# Editing a helical minibinder against KGY68_00680

The starting design was a 71-residue minibinder that laid its first and third helices against the archaeal UPF0251 protein KGY68_00680.

Target sequence, possibly one domain of the protein: MPRRRRGKRRGRRRGKRRVAKVPDKRVFSPESDEETPTISLKVEEVEALRLVDRENLTQEEAAGEMGVCRKTLWNDLKSARKKVAEALTEGKTIRIEGGSYSLK

Starting binder: MDEVDEILVGAAARILSLAADRPDEEAEEELRVIYERTHRRMKRNGVSPKSIRRFERFFRSALRALEREIS

The predicted pose of the binder on its target:
């Protein structure tokens, strides 16, 4: 009896992105005397923000730099912006960590 | 997210990226320029005082992080 198909739906692995540099400063805390919840911003999400929001590349150009298709870049960018918005509105700490990337 | 939200989030993203990547005195001046421009846009676009204060706190957090690196 053949085994049931599995795997692909389990494998929600992100494709590797090319990233120019891992940021040196990785923790950004709000002005507060108390510990705050943390939002993890992946290294490739920061790279998407850098390319599009800081360097003003088009999404197509940024996708090229990261070695992904435009839709993947858009998803990374949208996720990153949502996390930044959440940190702003809820007073959370941003920690830059993790991700699935390769250095250029 | 409408234009107002994009103004805030876009500026915050630029500030975050700059503070994380370029901890030097020129970066501090660039952060201040981004902040001043964004502050004027927020006022012109009628952004609520609450949202403006949230952005100011975020900017100060980034500036503090950068100043520790410079000092």
């Amino acid at each position: 009896m053949p085994r049931r198909r599995r795997g692909k739906r389990r494998g929600r692995r992100r494709g590797k992105r090319r990233v120019a540099k891992v940021p040196d400063k990785r923790v950004f805390s709000p002005e507060s005397d108390e510990e705050t919840p943390t939002i993890s911003l992946k290294v490739e999400e920061v790279e998407a923000l850098r390319l599009v929001d800081r360097e003003n590349l088009t999404q197509e150009e940024a996708a090229g730099e990261m070695g992904v298709c435009r839709k993947t870049l858009w998803n990374d960018l949208k996720s990153a912006r949502k996390k930044v918005a959440e940190a702003l509105t809820e007073g959370k700490t941003i920690r830059i960590e993790g991700g699935s990337y390769s250095l250029k | 997210m409408d234009e107002v939200d994009e103004i805030l989030v876009g500026a915050a993203a630029r500030i975050l990226s700059l503070a994380a990547d370029r901890p030097d005195e020129e970066a501090e001046e660039e952060l201040r320029v981004i902040y001043e421009r964004t502050h004027r846009r927020m006022k012109r676009n009628g952004v609520s005082p609450k949202s403006i204060r949230r952005f100011e706190r975020f900017f100060r957090s980034a500036l503090r992080a950068l100043e520790r690196e410079i000092s």

Helix 1 ran from the target's R81 and A85, past L49, D53 and R54, to a loop bearing K25 and F28. Helix 3 met that loop too, along with the target's L88 and T89. All structures and outcomes here were computed, with binding judged from predicted complexes rather than experiments. Each trial edited the current lead, and only favorable edits were carried forward.

## The F28 loop and the D53 helix

Trial 1 combined A65T and E69Q. The binder's A65 rested on target K25 and F28, while E69 grazed K25. The pair was computed to be neutral. Both new residues met K25, but T65 lacked the F28 contact, perhaps offsetting any gain.

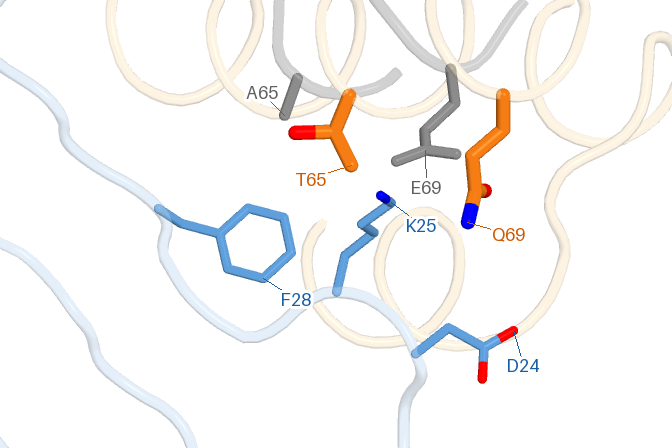
A65T and E69Q near target D24, K25 and F28, with old side chains gray, new ones orange and target residues blue. In every panel, a dashed line is a polar contact in that particular model; some don't hold up in repeat predictions, and the text doesn't count them.

Trial 2 made L18I, where leucine brushed target R54, and A65V, against K25 and F28. This was computed to be favorable and became the current lead. V65 kept both partners, and I18 settled against R54. The branched isoleucine may have fitted arginine's aliphatic stem better, though this trial could not separate the edits.

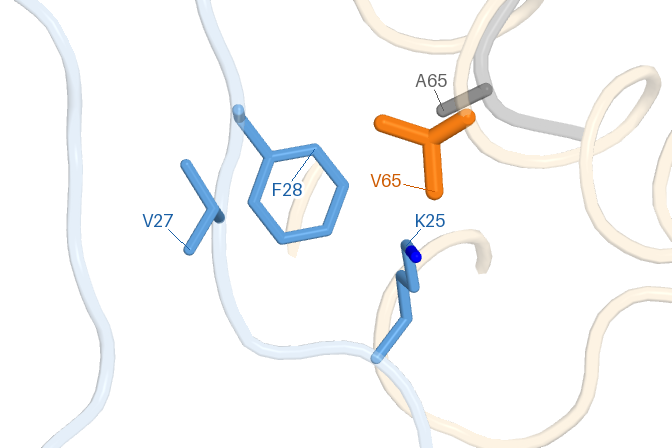
A65V beside target K25, V27 and F28.

Trial 3 paired G10R with S17T. The glycine had no steady partner, and the serine lay against target R50 and R54. Computed to be favorable, both edits joined the current lead. R10 formed a salt bridge with target D53, despite approaching the positive R81, while T17 packed against L49 and R50. Charge pairing, threonine's extra methyl group or the removal of a flexible helical glycine could each have helped.

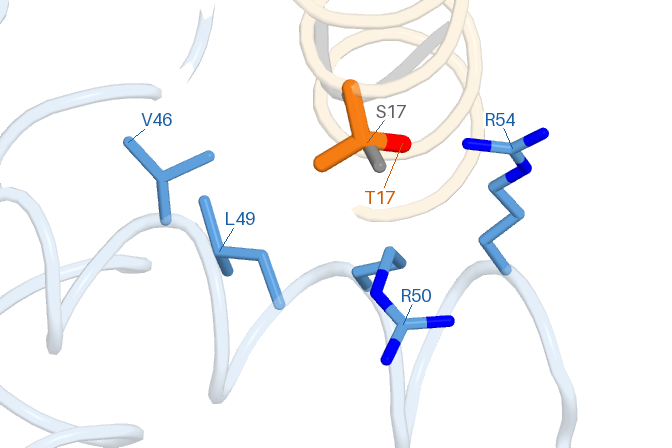
S17T among target V46, L49, R50 and R54.

## The R81 patch and the rim

Trial 4 introduced V9Y and V65I. The binder's V9 nestled against target R81, V84 and A85, and V65 against K25 and F28. The outcome was computed to be strongly unfavorable. I65 kept its partners, but Y9 lost V84, and binder A13 and A20 lost target D53 and F28, respectively. Added bulk at either site may have displaced helix 1.

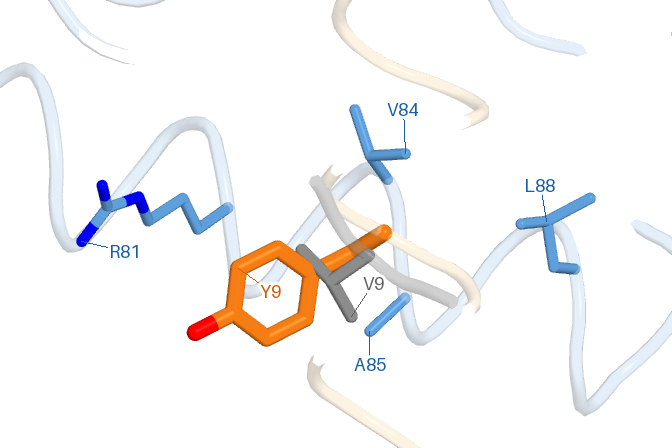
V9Y facing target R81, V84, A85 and L88.

Trial 5 made D2S and I15L, at positions with no steady target contact. The pair was computed to be favorable, giving a new current lead. Neither new residue engaged the target, although binder F55 gained target L88 as A12 and binder R54 lost it. The contacts offered no clear explanation.

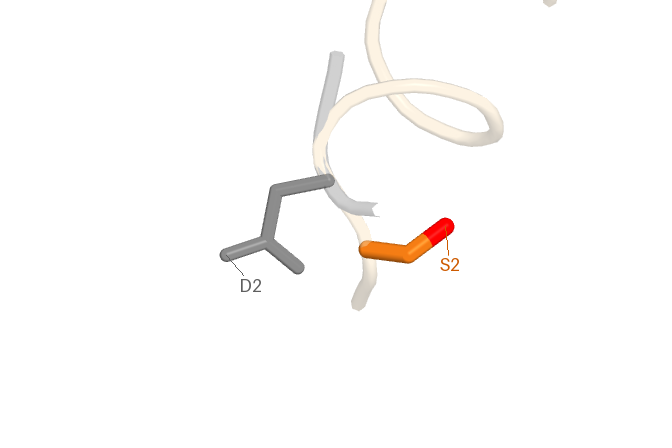
D2S, with no target residue close enough to draw.

Trial 6 applied V65A, restoring alanine where valine touched target K25 and F28. It was computed to be favorable and entered the current lead. A65 touched only F28, and new salt bridges joined binder R22 to target E55 and binder D24 to target K25. A smaller side chain may have let the loop settle, which also suggested that L18I had driven the gain in trial 2.

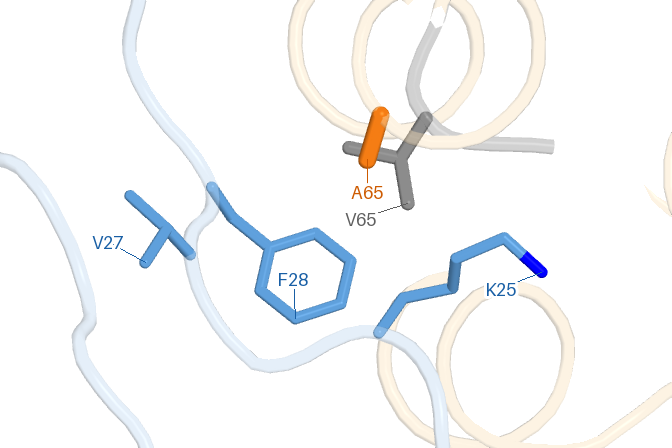
V65A beside target K25, V27 and F28.

## Around target T89 and R54

Trial 7 combined I18L and R54G. I18 leaned on target R54, while the binder's own R54 packed against target T89 and hydrogen-bonded to its backbone. Together they were computed to be strongly unfavorable. L18 still met target R54, but G54 only skimmed L88. Losing the T89 contacts was one possible cause, and the leucine's different shape another.

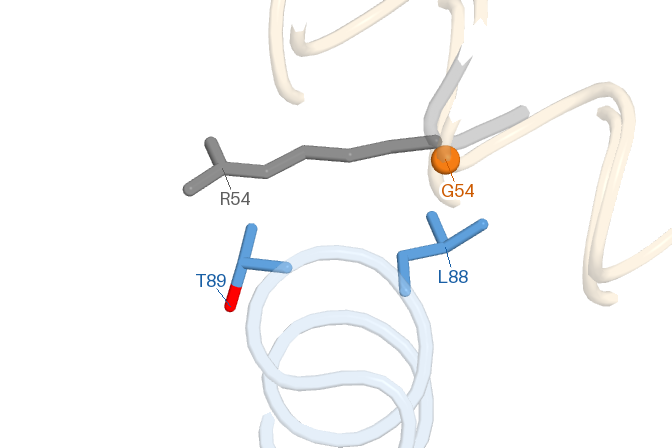
R54G near target L88 and T89.

Trial 8 again removed the arginine facing target T89, pairing R54G with L66M, where leucine lightly touched target K25. This was computed to be unfavorable. G54 again only skimmed L88, and M66 remained marginal at K25. Glycine can loosen a helix, but either edit could have been responsible.

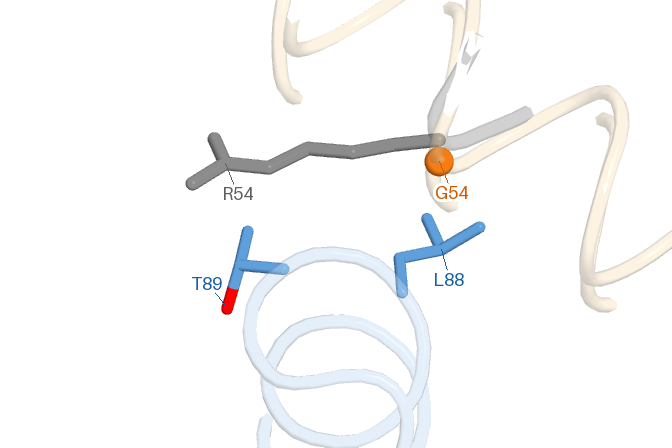
R54G alongside target L88 and T89.

Trial 9 made D21E and A65V. Binder D21 touched target K21 and formed a salt bridge with target R54, while A65 sat on F28. The combination was computed to be unfavorable. The longer E21 kept the bridge but lost K21, including a backbone hydrogen bond, and V65 regained K25. Trial 6 made the valine a suspect, leaving glutamate's share uncertain.

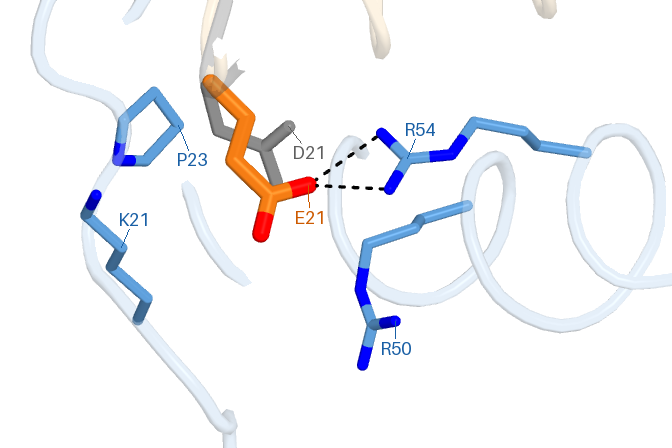
D21E near target K21, P23, R50 and R54.

## Helix 2 and the hydrophobic contacts

Trial 10 changed one residue, E28A, in helix 2 and without a steady target partner. The edit was computed to be strongly unfavorable. A28 made no steady contact either, and the shifts elsewhere did not clearly explain the result. The glutamate may have supported the binder's fold or complemented the target's overall positive charge.

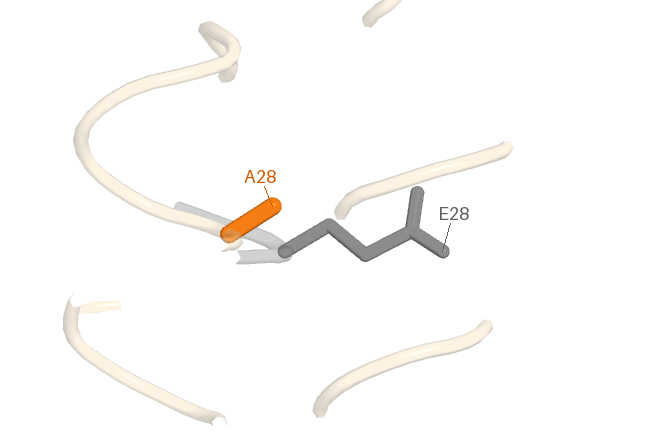
E28A, with no target residue within drawing range.

Trial 11 brought D5E, at a position lacking steady contacts, and A13S, where alanine met target L49 and D53. These were computed to be roughly neutral. E5 stayed unengaged, and S13 kept both partners, probably because serine is also small. The bridges from binder R22 and D24 disappeared, suggesting that neither was essential.

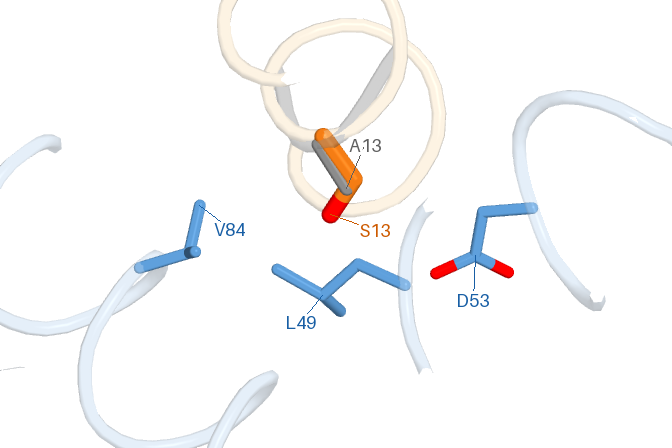
A13S against target L49, D53 and V84.

Trial 12 tested F55Y and E69I. Binder F55 rested on target L88, and E69 grazed K25. The result was computed to be strongly unfavorable. I69 packed against K25, but Y55 had no steady contact, and binder L16 lost target I94. A hydroxyl may have suited this greasy patch poorly, though removing an acid near lysine could also have mattered.

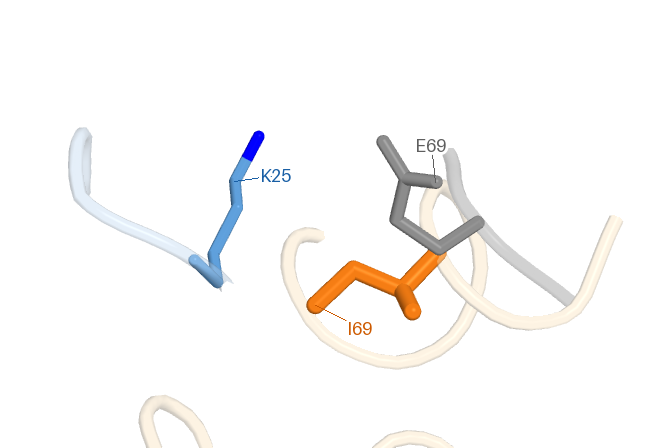
E69I next to target K25.

## Beside the target's basic side chains

Trial 13 made I18L alone, replacing the isoleucine against target R54. It was computed to be strongly unfavorable. L18 still touched R54, but binder R22 moved away from that region. Branching close to the backbone apparently mattered here, and this edit was enough to account for trial 7.

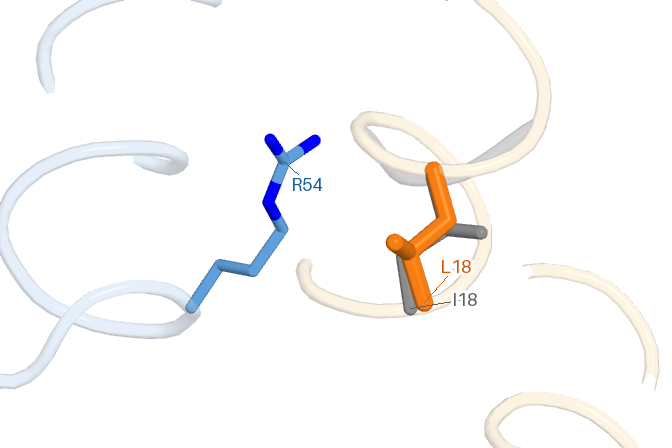
I18L against target R54.

Trial 14 isolated L66M, at the leucine brushing target K25. This was computed to be unfavorable. M66 touched K25 just as lightly, so the cause may have been packing within the binder. Since the loss resembled trial 8, the cost of R54G remained unresolved.

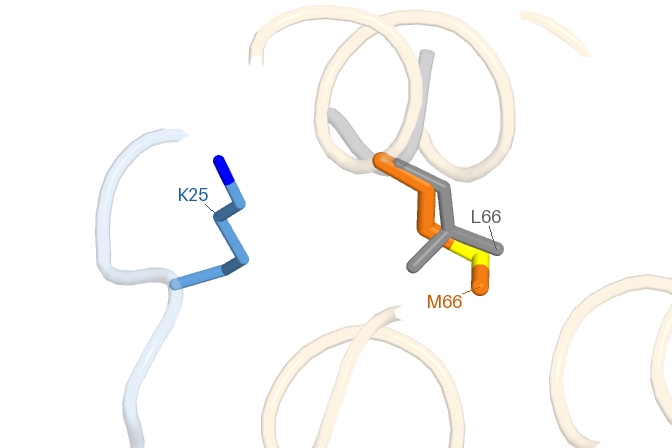
L66M near target K25.

Trial 15 combined R10L and R14K. Binder R10 bridged to target D53 and lay against R81, while R14 skimmed target D53 and R54. The edits were computed to be strongly unfavorable. K14 packed against D53, but L10 retained only R81, and binder A13 lost D53. The missing salt bridge was a plausible cause, although neither edit was tested alone.

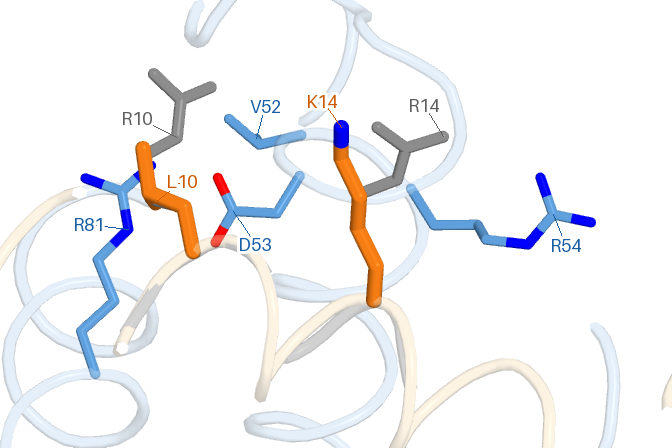
R10L and R14K near target V52, D53, R54 and R81.

Trial 16 made V9F, at the valine tucked against target R81, V84 and A85. This was computed to be strongly unfavorable. The complex could not be modelled confidently, so no new contacts could be trusted. Together with trial 4, it suggested too little room for an aromatic ring.

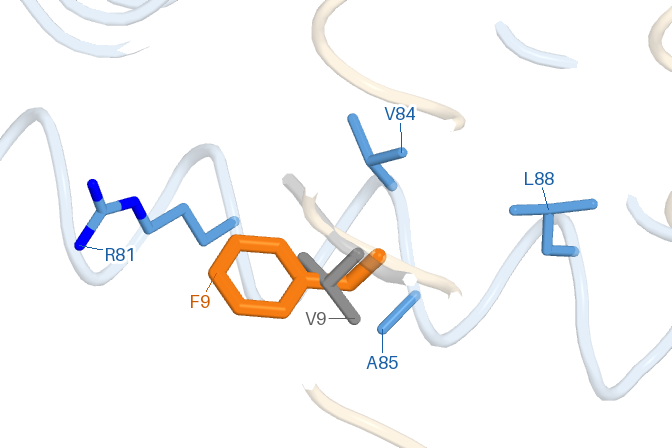
V9F by target R81, V84, A85 and L88.

Trial 17 paired R22P with D24S. Binder R22 bridged to target E55 near the like-charged R54, and binder D24 bridged to target K25. The pair was computed to be unfavorable. P22 met target D24, while S24 had no steady partner. Both bridges vanished, but trial 11 had tolerated that, so proline's backbone constraint or the loss of an acid may have contributed.

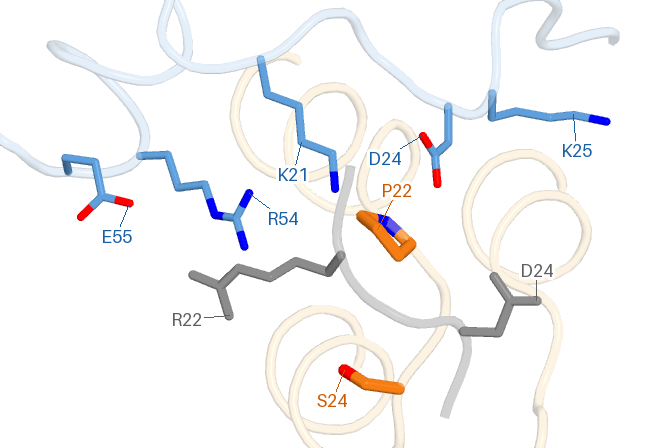
R22P and D24S near target K21, D24, K25, R54 and E55.

## What this target wants

The overall best came from trial 6 and carried D2S, G10R, I15L, S17T and L18I. It was computed to be far more favorable than the start, with a confidently predicted interface.

Final binder: MSEVDEILVRAAARLLTIAADRPDEEAEEELRVIYERTHRRMKRNGVSPKSIRRFERFFRSALRALEREIS

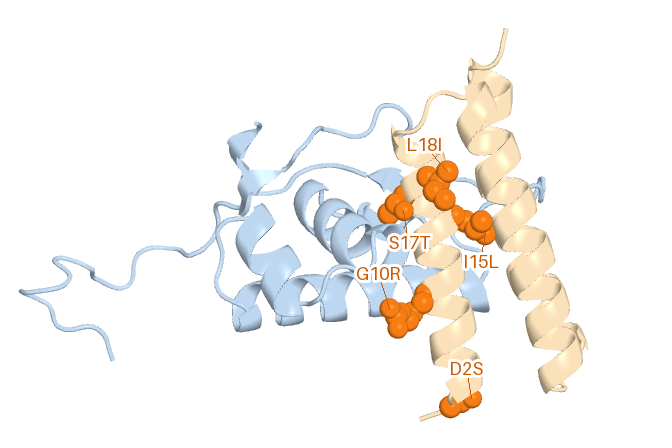
The final complex, with the target pale blue, the binder pale orange and side chains that differ from the start as orange spheres.

The predictions favor compact binder side chains where the surfaces meet closely: valine at 9 against target V84 and A85, alanine or serine at 13 against L49, and alanine at 65 against F28. Isoleucine at 18, beside target R54, was clearly preferred to leucine. Arginine at 10, paired with target D53, and threonine at 17 were supported as a pair.

In the modelled interface, binder L16, F55 and F58 covered a hydrophobic surface formed by target F28, L88 and I94. Binder D21 paired with target R54, while the arginines at binder positions 54, 57 and 64 hydrogen-bonded to the target's backbone.

The predictions argue against aromatic rings at binder position 9, valine at 65 and methionine at 66, and more tentatively against tyrosine at 55 or proline at 22. They also favor keeping binder E28 and the pairing of S2 with L15, even though none of these steadily touched the target.